# Ranking minibinder variants against a GIY-YIG domain-containing protein

The target is a GIY-YIG domain-containing protein from the Bacteroidota/Chlorobiota group.

Target sequence: MDAHIYILCSKSLNKFYTGSTELEPTKRLELHLNKVYGNEKFTSIANDWELYYQHLCSNIRQAKLIENHIKKMKSRVYIQNLKKYPEIMTKLLLRYPGSSR

Starting binder: QKSPEELYDEQKEFVMDVMGPPKMEAAKKIVDELVEKGLEELISPETLAKIHAAKKMLKKAEEALKKMEANKDNPKALADIFFDFMEALFAAQ

Here is the predicted structure of the unmutated complex.
């Protein structure tokens, strides 16, 4: 039941993409690059996506809660700080424990 | 790779853009004038609630900007201050 929060970056678009997955993040990246999810996915607009950040979560519920939090921030600086300062994700994991009870 | 000055400038820009200080000040002034004239009944409860929430976030933004300026050379402190601001912004949405 392991899950990951992950962030991809595209240098050509100068953009980040945040997601959550029960797969290994590198396998999830391969699925995006091969357009398995279809051409209408945001990630299909570039072919140079790379794994920028990943972190293990206790379950997919925790990973989705953190994904939603990061997406609502709408801030490149926040995403860059996440990678540089590990204590930020530690705070998010405590804030979103992933278990309802 | 990012200097403390670059981090400060980027965080400050985000805080300023999110709050839109000129528009926020204009809205506050209009509401304050109507309240002073006893005309707050002309403002819908929904609009008053939005203005009050915006005033609260503006105060939080001003506090964050002061803290960031005081910590311009400390990138860890800058990141912590920005995290706290972003949590307040998220809670307000």
């Amino acid at each position: 039941m392991d899950a990951h929060i992950y962030i991809l970056c595209s240098k050509s678009l100068n953009k980040f993409y945040t997601g959550s997955t029960e797969l290994e993040p590198t396998k999830r990246l391969e699925l995006h690059l091969n357009k398995v999810y279809g051409n209408e996915k945001f990630t299909s607009i570039a072919n140079d996506w790379e794994l920028y950040y990943q972190h293990l979560c206790s379950n997919i519920r925790q990973a989705k809660l953190i994904e939603n939090h990061i997406k609502k921030m709408k801030s490149r600086v926040y995403i860059q700080n996440l990678k540089k300062y590990p204590e930020i994700m530690t705070k998010l994991l405590l804030r979103y424990p992933g278990s309802s009870r | 790779q990012k200097s403390p000055e670059e981090l400060y400038d980027e965080q400050k820009e985000f805080v300023m853009d999110v709050m839109g200080p000129p528009k926020m000040e204009a809205a506050k002034k209009i509401v304050d004038e109507l309240v002073e004239k006893g005309l707050e009944e002309l403002i819908s409860p929904e609009t008053l609630a939005k203005i009050h929430a915006a005033k609260k976030m503006l105060k939080k933004a001003e506090e964050a900007l002061k803290k960031m300026e005081a910590n311009k050379d400390n990138p860890k402190a800058l990141a912590d201050i920005f995290f706290d601001f972003m949590e307040a912004l998220f809670a307000a949405q």

All structures and binding outcomes here come from a model, and none has been measured.

## 1. L89Y

The first mutant replaces Leu89, in the binder's fourth helix, with a larger, aromatic tyrosine. The model cannot place the starting binder reliably on the target, so Leu89 has no contacts to report. The variant is one to drop, as it is predicted to bind worse. Its placement is just as uncertain, leaving the loss unexplained.

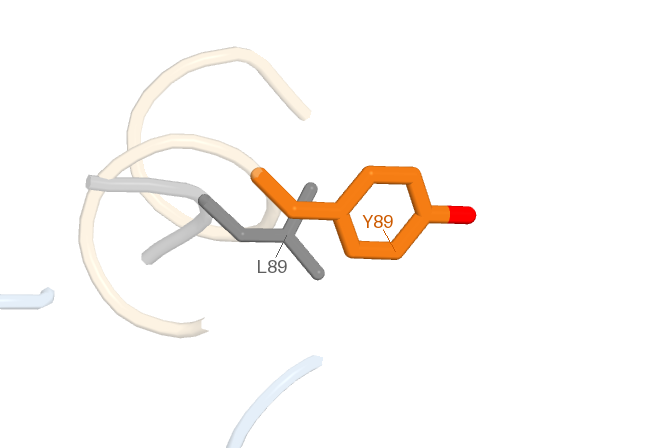
L89Y, with the old side chain in gray and the new one in orange; target residues, blue in these close-ups, are too distant to appear here. These views use one predicted model apiece and draw its polar contacts as dashes; the text goes by what most predictions agree on, which may be fewer bonds.

## 2. F82Y

This substitution adds a hydroxyl to the ring of binder Phe82, also in helix 4 and without known partners. For F82Y, the model expects binding to fall. A hydroxyl is costly to bury without a hydrogen bond, but there is no dependable complex to show whether that happens here.

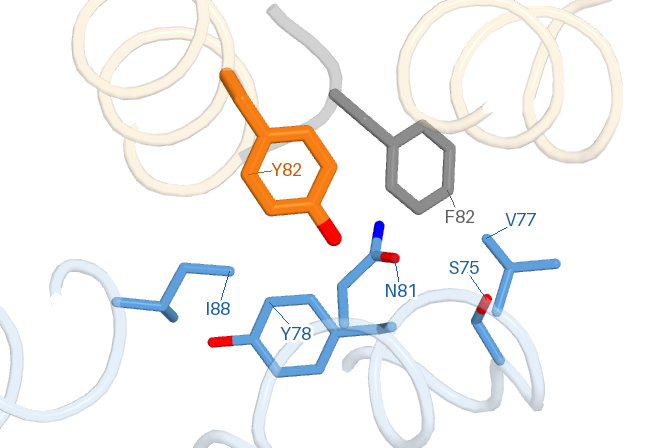
F82Y with target Ser75, Val77, Tyr78, Asn81 and Ile88.

## 3. F14R and P75I

Binder Phe14 in helix 1 becomes arginine, and Pro75 in helix 4 becomes isoleucine. The model suggests that the pair leaves affinity lower than before. Neither version docks convincingly, so contacts offer no explanation, and the two effects cannot be separated.

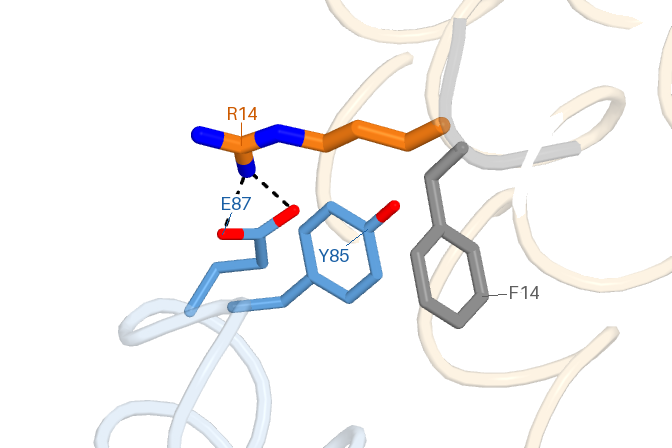
F14R near target Tyr85 and Glu87, with the old binder superimposed on the mutant.

## 4. F82K and F90R

Two phenylalanines in the binder's helix 4, Phe82 and Phe90, give way to flexible, positively charged side chains. This binder is a weaker predicted hit than the running best, which is still the starting design. Its binding mode is unresolved too, so lost hydrophobic surface is only a guess at the cause.

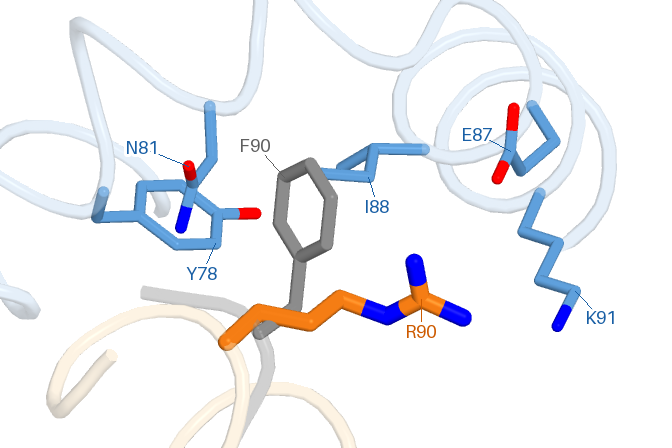
F90R with target Tyr78, Asn81, Glu87, Ile88 and Lys91, the old binder superimposed on the mutant.

## 5. D80E

Binder Asp80 in helix 4, which has no assignable contacts, gains one methylene and keeps its charge. Next to the running best, the D80E variant is predicted to bind far better, and it is carried forward.

The model now settles on a defined complex, yet Glu80 makes no consistent contact with the target, so direct contacts do not explain the gain. Glutamate favors helices more than aspartate does, and one possibility is that it steadies helix 4, which supplies most of the binding face.

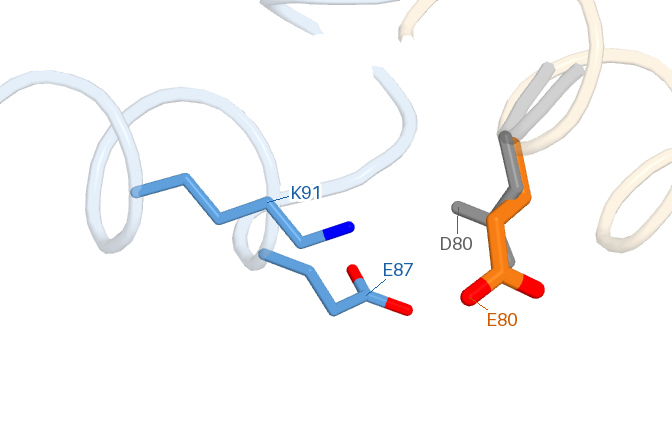
D80E with target Glu87 and Lys91.

## 6. L7S and F83R

Binder Leu7 in helix 1 becomes serine, and Phe83 in helix 4 becomes arginine. Leu7 only grazes target Val77, Asn81 and Tyr85, whereas Phe83 nestles against target Tyr78, Ile88, Lys91 and Leu92.

This one is a drop, with far worse predicted binding and no reliable placement. Putting a charge into a largely nonpolar patch beside target Lys91 is a plausible cause, although L7S may contribute.

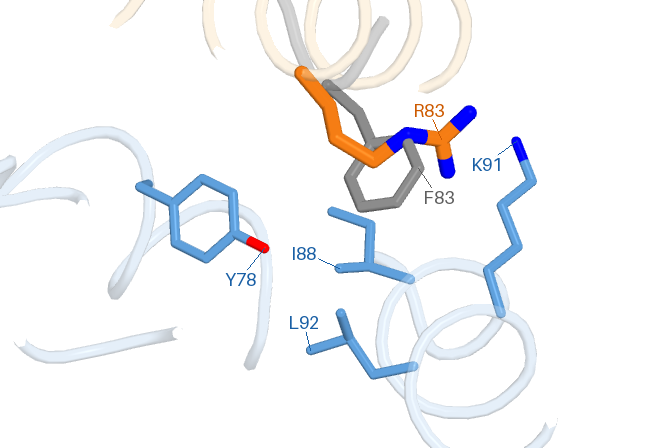
F83R overlaid on the earlier complex, with target Tyr78, Ile88, Lys91 and Leu92.

## 7. M86I and E87Y

Two neighbors in the binder's helix 4 change to isoleucine and tyrosine. Met86 rests on target Met73 and Tyr78, while binder Glu87 hydrogen-bonds to target His69 and forms a salt bridge with target Arg95.

For this pair, the model expects binding to fall sharply, and the complex loses its definition. Tyrosine cannot replace the salt bridge, and branched isoleucine may fit poorly where flexible methionine lies. Either could account for the loss.

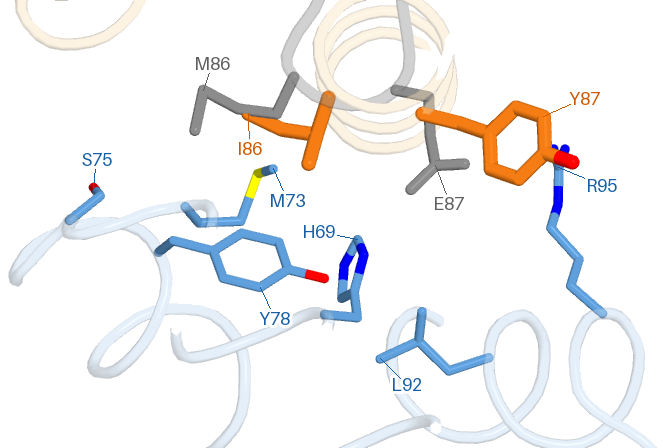
M86I and E87Y with target His69, Met73, Ser75, Tyr78, Leu92 and Arg95.

## 8. P75I and F90D

Binder Pro75, which just brushes target Tyr85, becomes isoleucine. Further along helix 4, aspartate replaces Phe90, whose ring lies against target His69, Lys72, Met73 and Arg95.

The model suggests that these substitutions leave affinity far lower, with no trustworthy docking. An acid might seem a good match for the nearby lysine and arginine, but it gives up the ring's packing surface. This mutant cannot tell us how much each change costs.

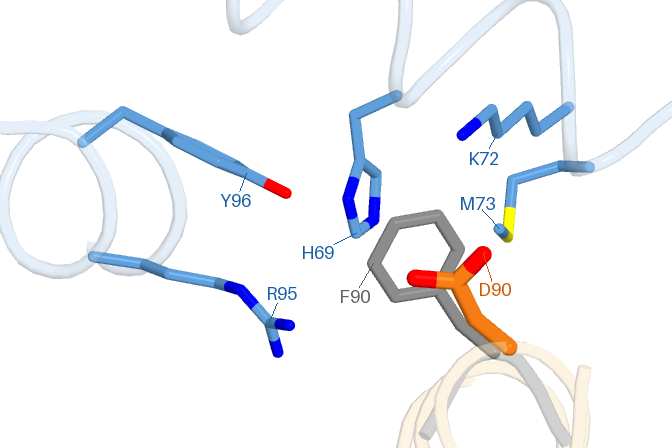
F90D overlaid on the earlier complex, with target His69, Lys72, Met73, Arg95 and Tyr96.

## 9. P75I

Here isoleucine replaces binder Pro75, with its glancing contact to target Tyr85, and nothing else changes. The result is a far weaker predicted hit than the running best, and the model can no longer position it.

So small a contact hardly explains that. Proline often suits the first turn of a helix, and it may set the way helix 4 leaves the preceding loop. Because P75I is so damaging alone, the previous mutant says little about F90D.

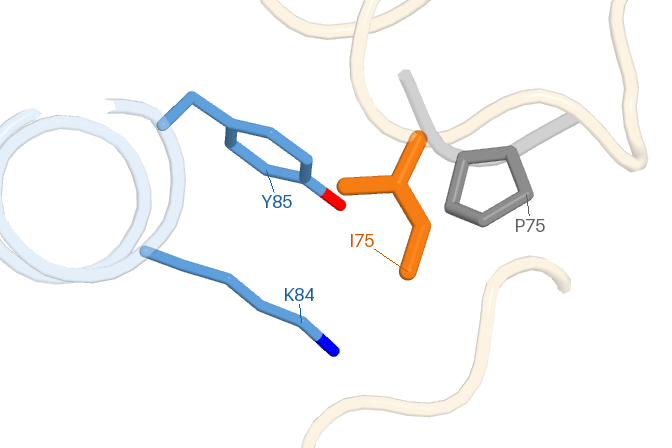
P75I overlaid on the earlier complex, with target Lys84 and Tyr85.

## 10. F90N

A small, neutral asparagine replaces binder Phe90, the ring that meets target His69, Lys72, Met73 and Arg95. Next to the running best, F90N binds far worse in the model.

The binder still docks, and Asn90 reaches His69 and Met73, but its contacts with Lys72 and Arg95 are gone. The likely lesson is that this site wants a broad nonpolar surface, since even lysine and arginine offer long hydrocarbon stems to pack against.

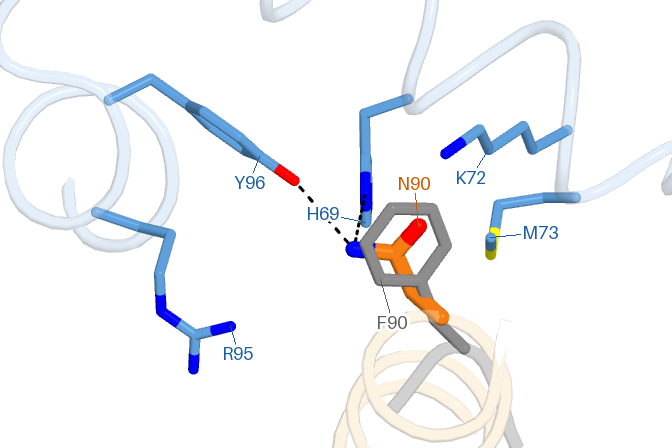
F90N with target His69, Lys72, Met73, Arg95 and Tyr96.

## 11. E10P

Binder Glu10, which leans on target Val77 from helix 1, becomes proline. The variant is a drop, predicted to bind far worse, and it has no settled position on the target. Proline lacks the backbone NH needed within a helix, so it probably distorts helix 1 as well as changing the surface offered to Val77.

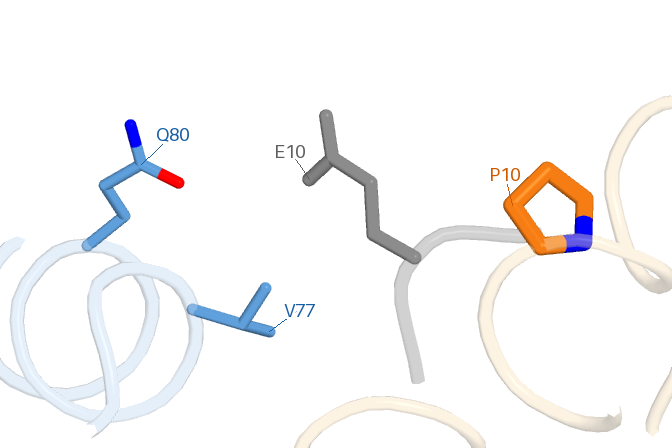
E10P overlaid on the earlier complex, with target Val77 and Gln80.

## 12. A79H and F90W

Both substitutions enlarge side chains in the binder's helix 4. Ala79 sits against target Asn81 and Tyr85, and Phe90 against target His69, Lys72, Met73 and Arg95.

For this pair, the model expects binding to fall steeply and finds no convincing complex. Histidine may crowd a space suited to a methyl group, or tryptophan may be too bulky for the phenylalanine site. Neither is tested alone.

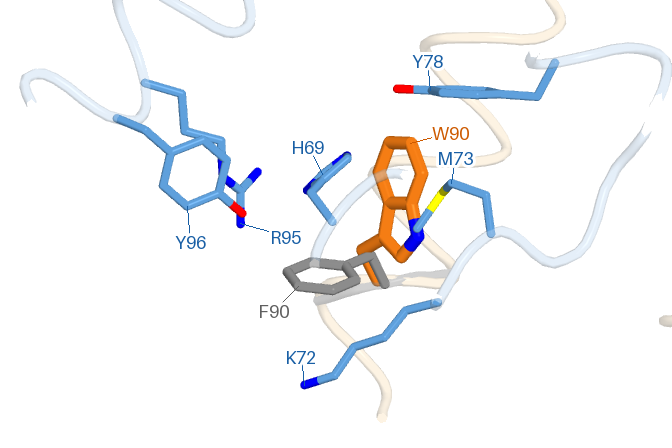
F90W overlaid on the earlier complex, with target His69, Lys72, Met73, Tyr78, Arg95 and Tyr96.

## 13. F83N

Asparagine takes the place of binder Phe83 among target Tyr78, Ile88, Lys91 and Leu92. The model suggests that F83N leaves affinity far lower than before, and the docking becomes uncertain. This single change shows that position 83 matters in its own right, presumably because a short polar amide cannot cover the hydrophobic patch as the ring does.

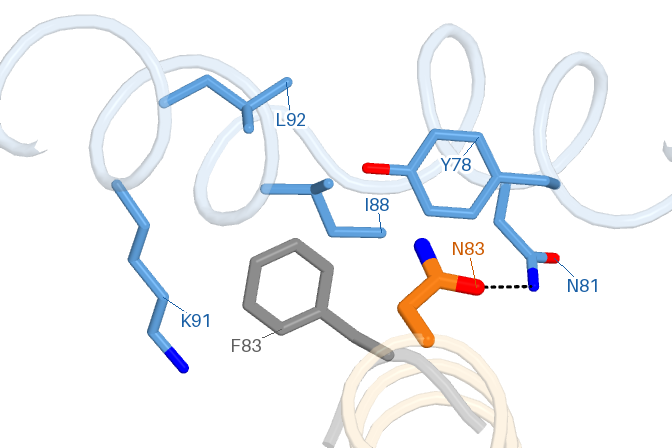
F83N with target Tyr78, Asn81, Ile88, Lys91 and Leu92.

## 14. F83M

Binder Phe83 now becomes methionine, offering a nonpolar side chain to the same patch around target Tyr78 and Ile88. The binder with F83M is a far weaker predicted hit than the running best, again without a clear binding mode. Hydrophobicity alone seems insufficient. Together with the arginine and asparagine mutants, this points to a need for the ring's flat, rigid shape.

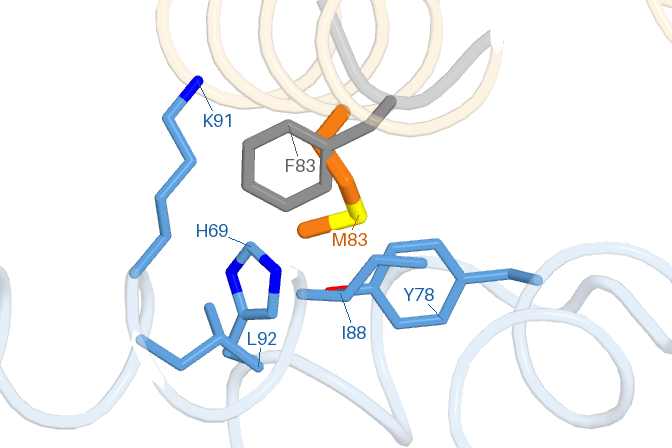
F83M with target His69, Tyr78, Ile88, Lys91 and Leu92.

## 15. K2E

This substitution reverses the charge of binder Lys2, which hydrogen-bonds to target Gln80 from the N-terminal loop. Next to the running best, K2E is predicted to bind worse. Glu2 finds no lasting partner on the target, so the missing hydrogen bond is the likely cost, perhaps because glutamate is shorter and cannot act as a donor.

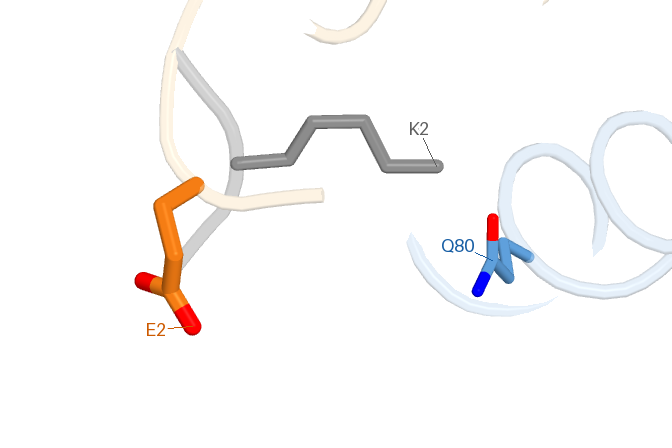
K2E with target Gln80.

## 16. L89Y and A91D

Near the end of the binder's helix 4, Leu89 becomes tyrosine and Ala91 becomes aspartate. Neither original residue touches the target consistently. The variant is a keeper: it is predicted to bind better and becomes the running best, with both substitutions joining D80E.

Asp91 forms a salt bridge with target Arg95, which also pairs with binder Glu87, while Tyr89 lightly brushes target Lys72 and Met73. The added charge pairing is an appealing explanation, but A91D is never tested alone. L89Y by itself fares worse in the starting design, a different background, so the credit stays with the pair.

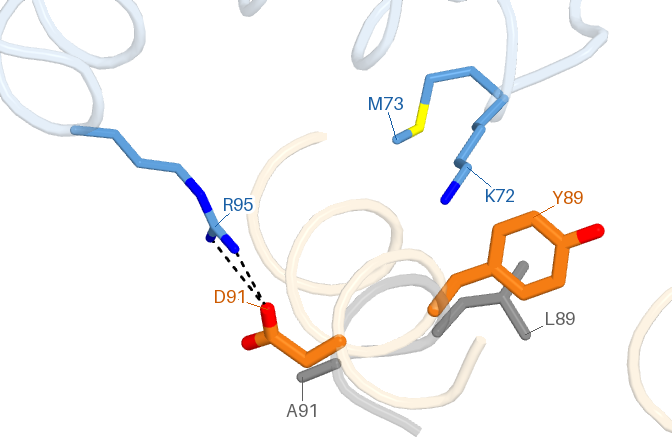
L89Y and A91D with target Lys72, Met73 and Arg95.

## 17. Q11F

Phenylalanine replaces binder Gln11 in helix 1, which lies against target Val77 and hydrogen-bonds to target Asn81. For Q11F, the model expects binding to fall a long way, and it cannot place the mutant with any certainty. A ring might suit the valine, but it cannot keep the hydrogen bond and may be too large for the space.

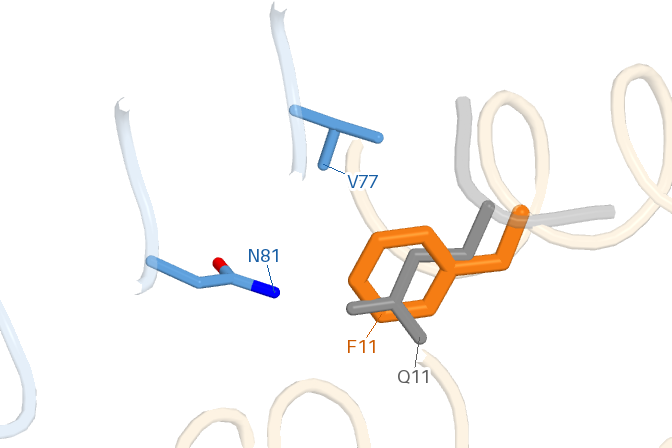
Q11F overlaid on the earlier complex, with target Val77 and Asn81.

## 18. F90R and D91E

Arginine replaces binder Phe90, which covers target His69, Lys72, Met73 and Arg95. Next door, Asp91, salt-bridged to that same Arg95, lengthens to glutamate. The model suggests that the pair leaves affinity far lower than before.

Arg90 retains contact with His69 and Met73 but brings its positive charge close to Arg95, and Glu91 does not hold the salt bridge. Binder Phe83 picks up contact with target Leu92, evidently too little to compensate. Repulsion, reduced packing and the broken bridge may all contribute.

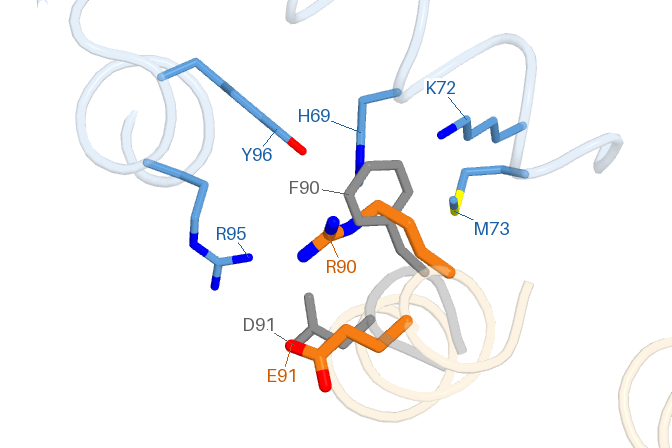
F90R and D91E with target His69, Lys72, Met73, Arg95 and Tyr96.

## The overall best and what this target wants

The overall best is mutant 16, carrying D80E, L89Y and A91D. It is predicted to bind far better than the start, and the model is confident of its interface.

Final sequence: QKSPEELYDEQKEFVMDVMGPPKMEAAKKIVDELVEKGLEELISPETLAKIHAAKKMLKKAEEALKKMEANKDNPKALAEIFFDFMEAYFDAQ

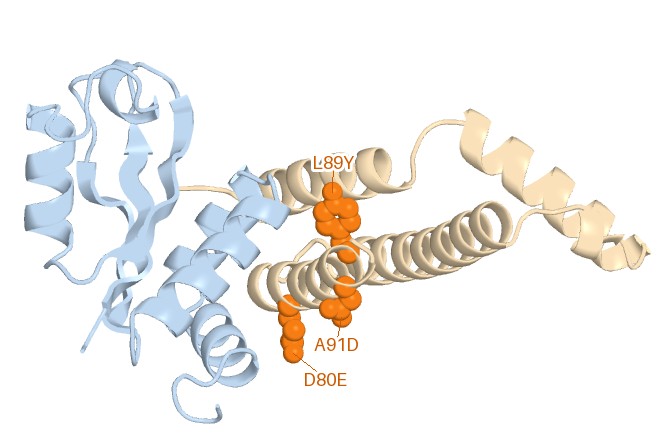
The whole final complex, with the target in pale blue, the binder in pale orange and the D80E, L89Y and A91D side chains as orange spheres.

The predictions favor a hydrophobic stripe along the binder's helix 4. Phe83 sits on target Ile88 and Lys91, and Phe90 on target His69, Lys72, Met73 and Arg95, with phenylalanine ahead of every alternative tried at both. Binder Ala79 fits against target Asn81 and Tyr85, Phe82 against Val77 and Tyr78, and Met86 against Met73 and Tyr78, although positions 79 and 86 are only changed in pairs.

Around that stripe, they favor matched polar partners. Binder Glu87 and Asp91 both pair with target Arg95, binder Lys76 pairs with target Glu87, and binder Lys2 and Gln11 hydrogen-bond to target Gln80 and Asn81, respectively. Helix 1 adds packing through Glu10 on target Val77 and Phe14 on target Ser75. Binder Pro75 and Glu80 are strongly preferred despite little direct contact, possibly because they support helix 4.

The model's results argue against replacing the interface phenylalanines, putting a positive charge beside target Arg95, trading away hydrogen-bonding side chains, or introducing proline within helix 1.